# Tuning a minibinder against the UPF0102 protein BN687_00235

The starting design is a 93-residue minibinder with this sequence: SPPVRDLRVVEVRRFDANGNPIPIEPRDVRAEIRGDDIYISIRGDPREYVIPVGQETFIVVYGPEDNPGQWIDTRFDVDLDGDDISIVIDDLN

Its target is the bacterial UPF0102 protein BN687_00235: MKNTTGQGNTDKRPEQNGRNSQPVQRNANKRMIGTCAEERAAVFLQARGMQILARNYRCRQGEIDLIARDGRYLVFVEVKYRSSACCADPLSAVNRAKQRKICRVADYFRFTQKVPDDVPVRYDVIGILGEKTAWIPDAFPHQPGT

A model of the two together, with the target as the first chain:
């Protein structure tokens, strides 16, 4: 491998809009509804001034759908897809066992990223129902790891 | 502790907050997997960056504790192919 970089680091970072090319469009029609729901949730939160730090964050403790920054808050987001037959209450979809798992993953994230103890944390739920988006900020409290 | 797996940095670019390139070459960067995370060290940068494996884009938000409550945002775009890694780094502030 030869990596000649005499000028490679001088180009301004290009706009990250993907070019519209070729077979990726065919595969987009086969994407899972869950992946689409997470992207819609990310766009929804970004439109409200939040910065997405990570998507589909995974470790041995489990997974978190989105991690974001909202001002001084570090926000951990669970995204739920709900069929049209469901009620409109997104809180009923995140049971206590799932909440504990999310909190354990958040603890791992804060440890590995050296997040100071005084940074406020928040757990949000985004429900996707057809074309509608429901957002429940501060949906459940942090639950310590024991 | 989990085994360490060295990665070969095949390409790296870095940009400052104004979008201007910062000189950097693959030999300036060390990358290795420890457990669930990629650890990246850059010559001349005292920080060790921790990027979760499987994240194509990740924003590192904190560094040393001498500035608590201050966000230090650095975006990493990572393309990992076997043991080869390509990295783009944006200093966002």
């Amino acid at each position: 491998m030869k990596n000649t970089t005499g000028q490679g680091n001088t180009d301004k970072r290009p706009e990250q809009n993907g070019r519209n090319s070729q077979p990726v469009q065919r595969n987009a029609n086969k994407r899972m509804i869950g992946t689409c729901a997470e992207e819609r949730a990310a766009v929804f939160l970004q439109a409200r001034g939040m910065q997405i730090l990570a998507r589909n964050y995974r470790c041995r403790q489990g997974e978190i759908d989105l991690i974001a920054r909202d001002g001084r808050y570090l926000v951990f987001v669970e995204v739920k897809y709900r069929s049209s037959a469901c009620c409109a209450d997104p809180l009923s979809a995140v049971n206590r066992a799932k909440q504990r798992k999310i909190c354990r993953v958040a603890d791992y994230f804060r440890f590995t990223q050296k997040v100071p103890d005084d940074v406020p944390v928040r757990y949000d739920v985004i429900g996707i129902l057809g074309e509608k988006t429901a957002w429940i900020p501060d949906a459940f409290p942090h639950q310590p790891g024991t | 502790s989990p085994p360490v797996r060295d990665l070969r940095v095949v390409e790296v670019r870095r940009f400052d907050a104004n979008g201007n390139p910062i000189p950097i070459e693959p030999r300036d960067v060390r990358a290795e997997i420890r457990g669930d995370d990629i650890y990246i060290s850059i010559r001349g940068d005292p920080r060790e960056y921790v990027i979760p494996v499987g994240q194509e884009t990740f924003i590192v938000v904190y560094g040393p504790e001498d500035n608590p409550g201050q966000w230090i945002d650095t975006r990493f775009d990572v393309d990992l192919d076997g043991d080869d890694i390509s990295i783009v780094i944006d200093d966002l502030n």

The binder's fifth strand lies against a target strand, with a backbone hydrogen bond joining binder Ile59 to target Leu53. Next to it, binder Phe58 rests against target Ala54, Phe109 and Gln113, while binder aspartates elsewhere pair with target arginines. All structures and binding outcomes here are computed, not measured.

Each mutant changes binder residues in the best design so far and is compared with that design.

## 1. Tyrosine 62 to tryptophan, arginine 75 to aspartate

Tyr62, on the fifth strand, touches target Val115, Pro116 and Val119. Arg75, on the sixth, lies near the like-charged target Arg13. Does this mutant outperform the starting design?

Result: No, it is predicted to underperform. It cannot be placed reliably on the target, so neither mutation can be singled out.

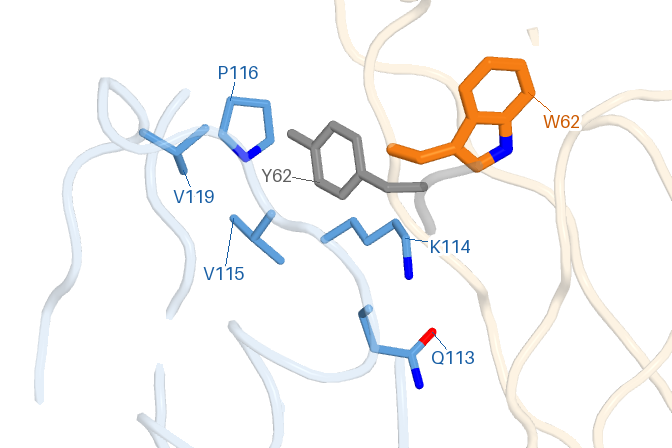
Tyrosine 62 (gray) to tryptophan (orange), with target Val115, Pro116 and Val119 (blue). Only one of the repeated predictions is pictured each time, with dashes for its possible hydrogen bonds; a bond that most other predictions lack is treated as absent in the text.

## 2. Aspartate 77 to tryptophan

Asp77, on the sixth strand, forms a salt bridge with target Arg13. Is there any binding penalty from tryptophan?

Result: Yes, a predicted penalty. The mutant's position is uncertain, but trading a charge pair for a bulky neutral ring is a plausible cause.

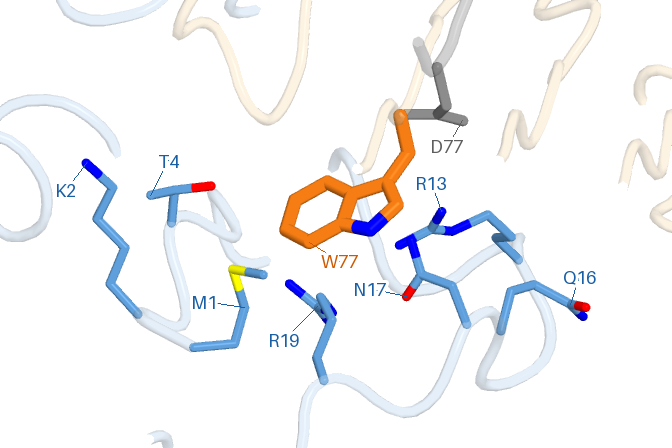
Aspartate 77 to tryptophan, with target Arg13, Gln16 and Arg19.

## 3. Aspartate 73 to leucine

Asp73, also on the sixth strand, pairs with target Arg69. Would you expect leucine to destabilise the complex?

Result: Yes, the complex is predicted to be greatly destabilised. No dependable arrangement emerges, but this design may rely on the salt bridge, which leucine cannot form.

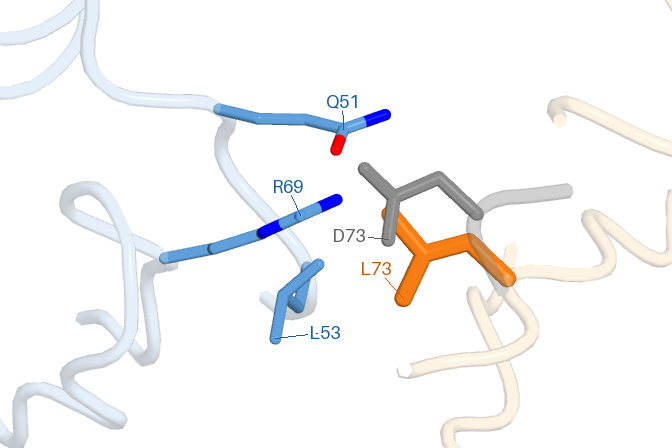
Aspartate 73 to leucine, with target Gln51, Leu53 and Arg69.

## 4. Aspartate 37 to glutamate

Asp37, on the third strand, hydrogen-bonds to Tyr108 in a target helix. Is binding impaired by glutamate?

Result: Yes, predicted binding is severely impaired. The new contacts are uncertain. Since the charge is unchanged, the extra carbon may push the carboxylate out of hydrogen-bonding position.

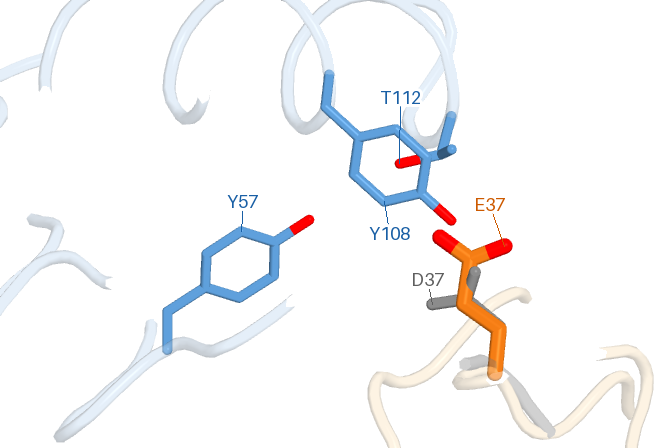
Aspartate 37 to glutamate, laid onto the earlier design's pose, with target Tyr57, Tyr108 and Thr112.

## 5. Valine 61 to proline, tyrosine 62 to threonine

On the fifth strand, Val61 touches target Leu53, and Tyr62 meets target Val115, Pro116 and Val119. Does binding get worse or better?

Result: Better, by prediction, and both mutations are carried forward. Pro61 keeps target Leu53 and adds target Phe109 and Gln113, while Thr62 meets target Gln113 and Lys114 instead. Binder Phe15 loses target Lys12. Proline's ring may help by bridging the target's strand and helix, though the credit cannot be divided.

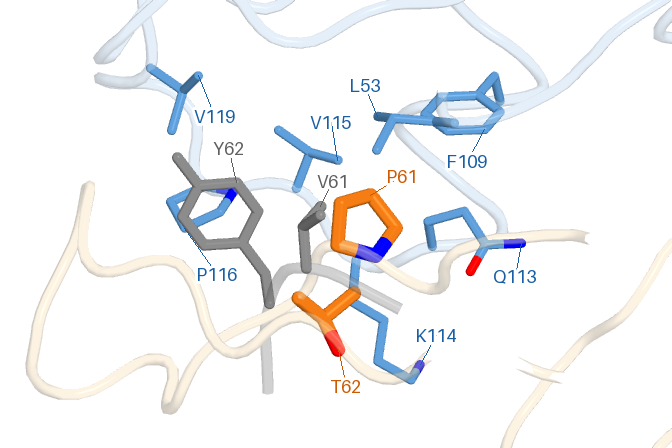
Valine 61 to proline and tyrosine 62 to threonine, with target Leu53, Phe109, Gln113 and Lys114.

## 6. Glutamine 55 to proline, threonine 62 to tryptophan

Gln55, in a loop, hydrogen-bonds to the backbone of target Arg55 and Asn56. Thr62 touches target Gln113 and Lys114. Does this mutant outperform the best design so far?

Result: No, they are predicted to perform alike, and neither mutation is kept. Pro55 only grazes the former partners, and Trp62 finds no lasting contact. Binder Asp36 gains contact with target Cys59 and a salt bridge to target Arg60, which may compensate.

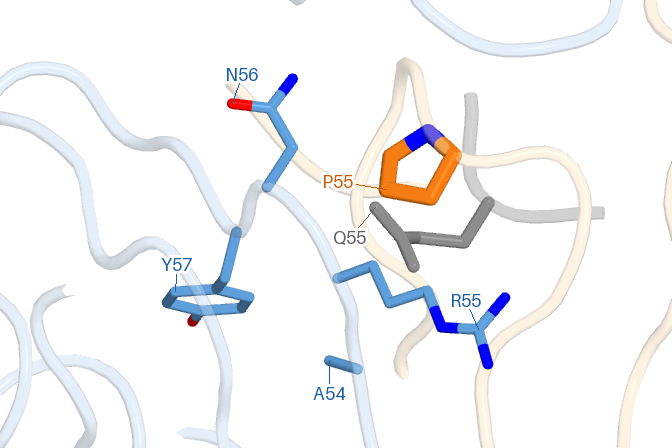
Glutamine 55 to proline, with target Arg55 and Asn56.

## 7. Glycine 63 to phenylalanine

Gly63, in the loop after the fifth strand, has no consistent contact with the target. Is there any binding penalty from phenylalanine?

Result: None; it brings a large predicted bonus and is carried forward. Phe63 lies against target Val115, Pro116 and Val119, the patch that binder Tyr62 once touched. The binder shifts, and its Pro61 loses target Phe109. Covering this nonpolar patch with an aromatic ring probably explains the gain.

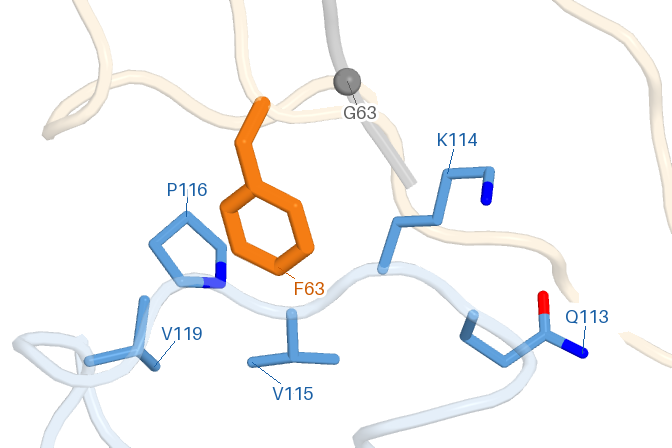
Glycine 63 to phenylalanine, with target Val115, Pro116 and Val119.

## 8. Aspartate 73 to leucine

Asp73 still pairs with target Arg69, but the binder now carries Pro61, Thr62 and Phe63. Would you expect leucine to destabilise this complex?

Result: No, the complex is predicted to be stabilised, and Leu73 is kept. It only brushes target Gln51, Leu53 and Arg69, while binder Trp71 gains target Tyr73. Binder Ile59 loses target Gln51, and binder Pro61 loses target Gln113.

The same mutation is very costly in mutant 3. The changes at positions 61 to 63 may make the salt bridge dispensable, so that removing it lets binder Trp71 settle closer.

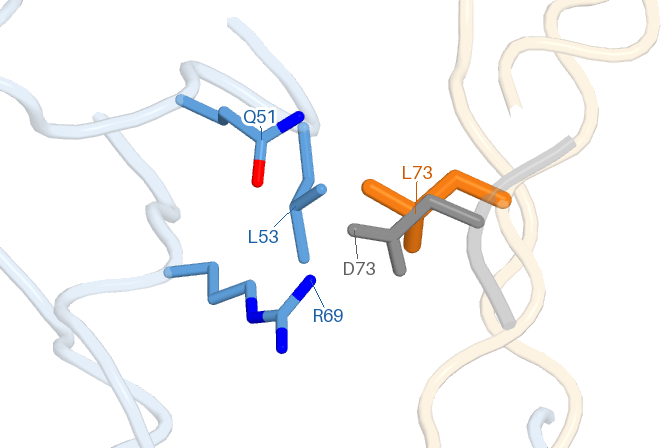
Aspartate 73 to leucine, with target Gln51, Leu53 and Arg69.

## 9. Phenylalanine 15 to tyrosine

Phe15, on the first strand, lies against Lys12 and Arg13 in a target loop. Is binding impaired by tyrosine?

Result: No, predicted binding is preserved, and Phe15 stays. Tyr15 touches the same residues, so its hydroxyl seems to add little.

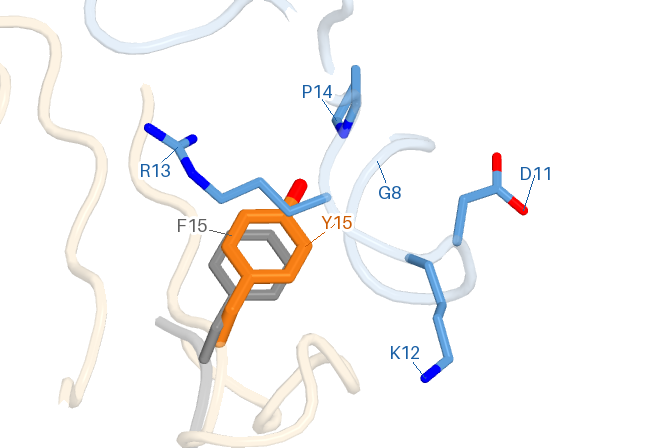
Phenylalanine 15 to tyrosine, with target Lys12 and Arg13.

## 10. Phenylalanine 63 to tryptophan

Phe63 covers target Val115, Pro116 and Val119. Does binding get worse or better with a larger ring?

Result: Neither, by prediction, so Phe63 stays. Trp63 covers the same patch, suggesting that phenylalanine is already large enough. Binder Leu73 gains target Leu53, while binder Arg47 loses its hydrogen bond to target Gln113.

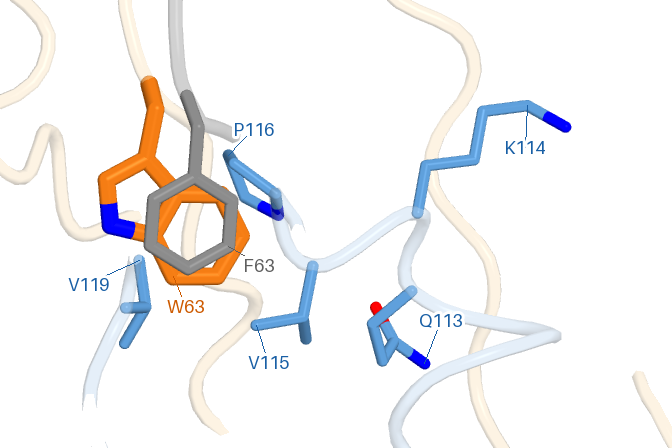
Phenylalanine 63 to tryptophan, with target Val115, Pro116 and Val119.

## 11. Phenylalanine 15 to alanine

This mutation removes the ring that touches target Lys12 and Arg13. Does the mutant outperform the best design so far?

Result: No, their computed binding is alike, and alanine is not kept. Ala15 makes no lasting contact, the binder shifts, and its Arg47 loses the bond to target Gln113. The ring apparently contributes little, perhaps because this target loop is flexible.

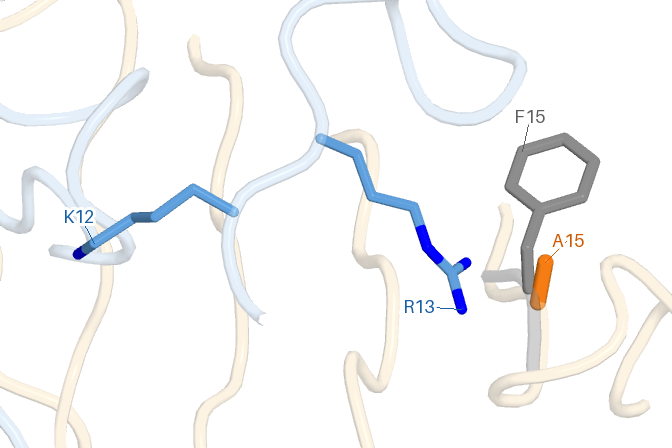
Phenylalanine 15 to alanine, with target Lys12 and Arg13.

## 12. Glycine 19 to glutamine

Gly19, in a loop, shares a backbone hydrogen bond with target Arg13. Is there any binding penalty from glutamine?

Result: None is predicted, and no bonus either, so Gly19 stays. Gln19 keeps the bond and leans against target Lys12 and Arg13, contacts that may be too exposed to matter.

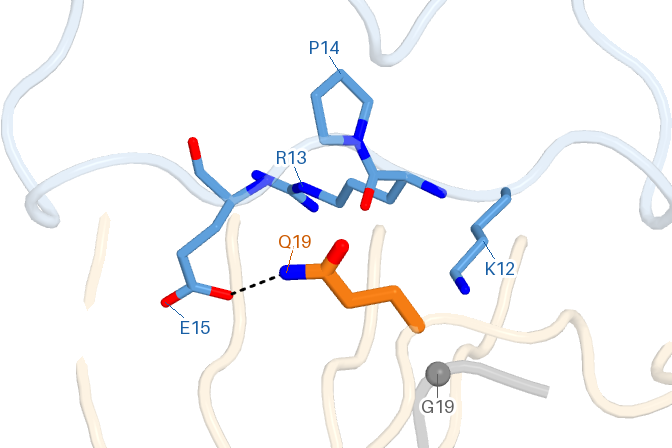
Glycine 19 to glutamine, with target Lys12 and Arg13.

## 13. Glycine 19 to aspartate, glutamine 55 to tyrosine

Both loop residues hydrogen-bond to the target's backbone, Gly19 at target Arg13 and Gln55 at target Arg55 and Asn56. Would you expect these mutations to destabilise the complex?

Result: Yes, it is predicted to be destabilised, and both are dropped. Asp19 hardly reaches target Arg13. Tyr55 touches target Ser21, Gln22 and Pro23 and bonds to the backbone of target Asn56, Tyr57 and Arg58. The binder shifts, its Phe58 loses target Phe109, and its Ile59 loses the backbone bond to target Leu53. These central losses probably outweigh the new contacts, though either mutation could be responsible.

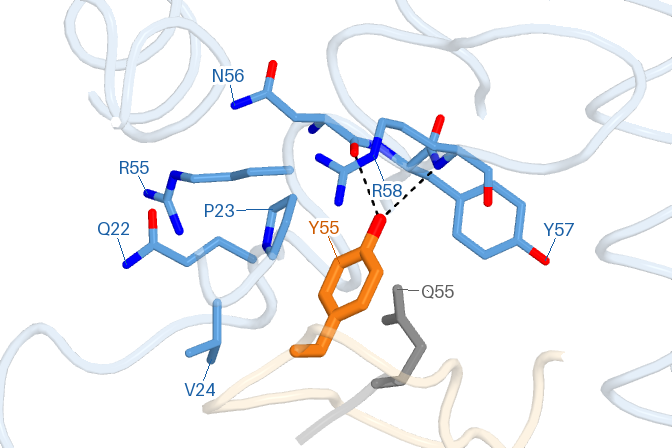
Glutamine 55 to tyrosine, with target Gln22, Pro23, Asn56, Tyr57 and Arg58.

## 14. Arginine 47 to asparagine, aspartate 90 to arginine

Arg47, in a loop, hydrogen-bonds to the backbone of target Gln113. Asp90, on the seventh strand, forms a salt bridge with target Arg13. Is binding impaired?

Result: No, modelled binding is preserved, and neither mutation is kept. Both new side chains lose touch with the target, the binder shifts, and its Leu73 gains target Leu53. Neither polar link appears essential.

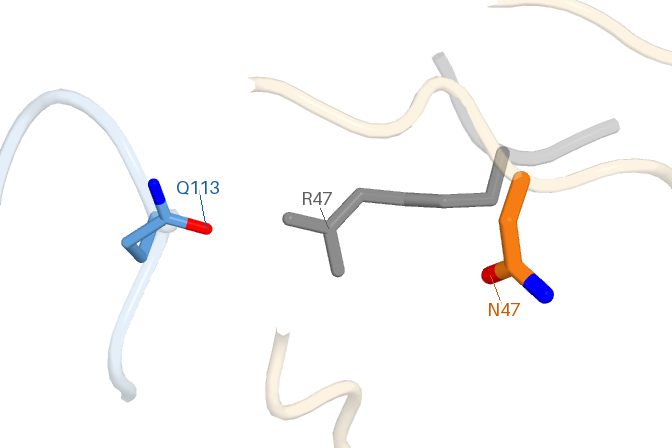
Arginine 47 to asparagine, with target Gln113.

## 15. Asparagine 18 to aspartate

Asn18, in a loop, hydrogen-bonds through its backbone to target Lys12. Does binding get worse or better with aspartate?

Result: Neither is predicted, so Asn18 stays. Asp18 only skims target Lys12, and the added negative charge seems to earn nothing without a salt bridge.

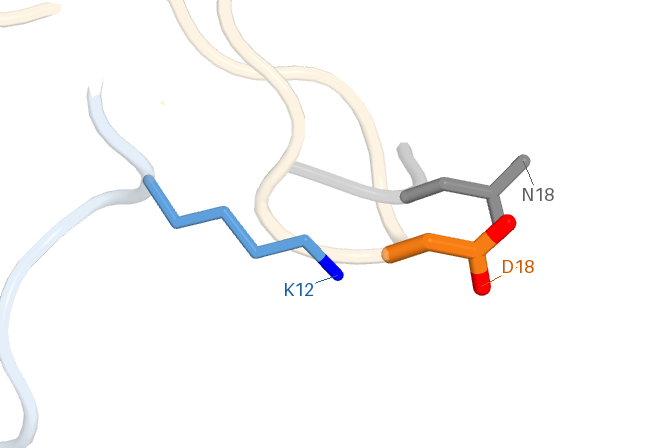
Asparagine 18 to aspartate, with target Lys12.

## 16. Arginine 47 to proline, phenylalanine 63 to tyrosine

Arg47 bonds to the backbone of target Gln113, and Phe63 covers target Val115, Pro116 and Val119. Does this mutant outperform the best design so far?

Result: No, it is predicted to underperform by a wide margin and is dropped. Pro47 loses the bond, Tyr63 keeps the patch, and binder Pro61 gains target Gln113. The contacts do not explain the drop, since mutants 10, 11 and 14 tolerate losing that bond. Proline may strain its loop, or tyrosine's hydroxyl may suit the nonpolar patch poorly.

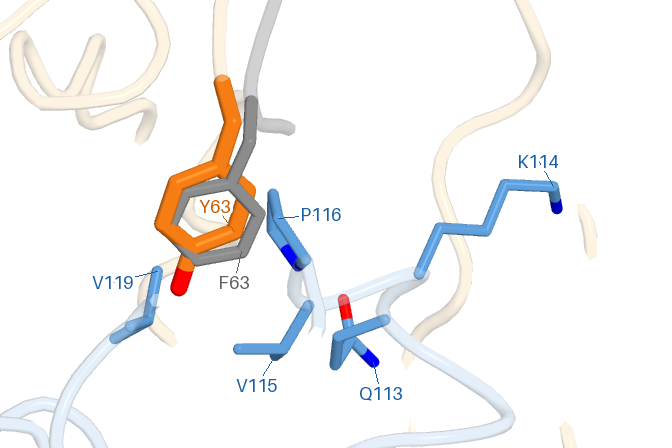
Phenylalanine 63 to tyrosine, with target Val115, Pro116 and Val119.

## 17. Phenylalanine 15 to tyrosine, isoleucine 59 to threonine

Phe15 touches target Lys12 and Arg13. Ile59 rests against target Leu53 and bonds to its backbone. Is there any binding penalty from these mutations?

Result: None is predicted, nor any bonus, and neither is kept. Tyr15 touches only target Arg13, Thr59 keeps both interactions, and binder Leu73 gains target Leu53. Threonine, branched like isoleucine, probably supports the same strand pairing.

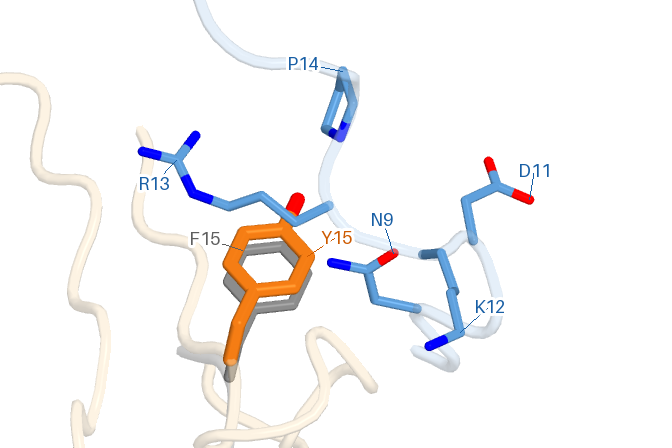
Phenylalanine 15 to tyrosine, with target Lys12 and Arg13.

## What does this target want from a binder?

The best design overall is mutant 8: SPPVRDLRVVEVRRFDANGNPIPIEPRDVRAEIRGDDIYISIRGDPREYVIPVGQETFIVPTFPEDNPGQWILTRFDVDLDGDDISIVIDDLN

It carries Pro61, Thr62, Phe63 and Leu73, and is predicted to bind far better than the start.

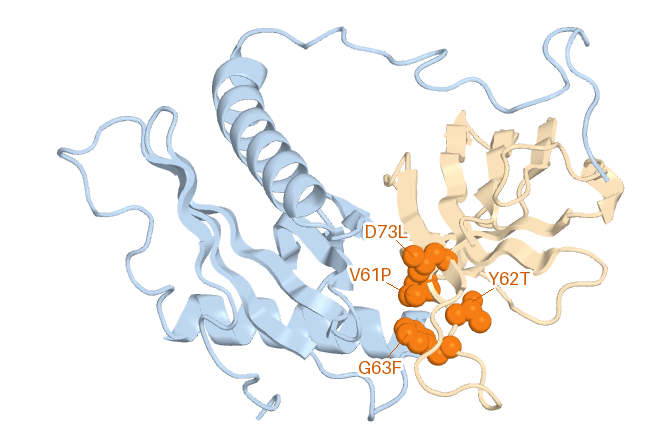
The final complex, with the target pale blue, the binder pale orange and the side chains that differ from the start as orange spheres.

The predictions favor a nonpolar aromatic ring at binder position 63, over target Val115, Pro116 and Val119, with tryptophan serving about as well as phenylalanine. They favor Pro61 and Thr62 as a pair, and the short Asp37 facing target Tyr108. Binder Phe58 and Trp71 make broad contacts but are untested. Position 59 appears to need its backbone bond to target Leu53, which isoleucine and threonine both maintain.

Charge pairs depend on context. Position 73 prefers aspartate in the starting design and leucine once positions 61 to 63 have changed. Binder Asp77 looks worth keeping opposite target Arg13, whereas the changes at binder positions 15, 18 and 90, and glutamine at 19, make little predicted difference.

The predictions argue against glutamate at 37 and tryptophan at 77. They also disfavor three binder combinations whose members are not tested alone: Trp62 with Asp75, Asp19 with Tyr55, and especially Pro47 with Tyr63.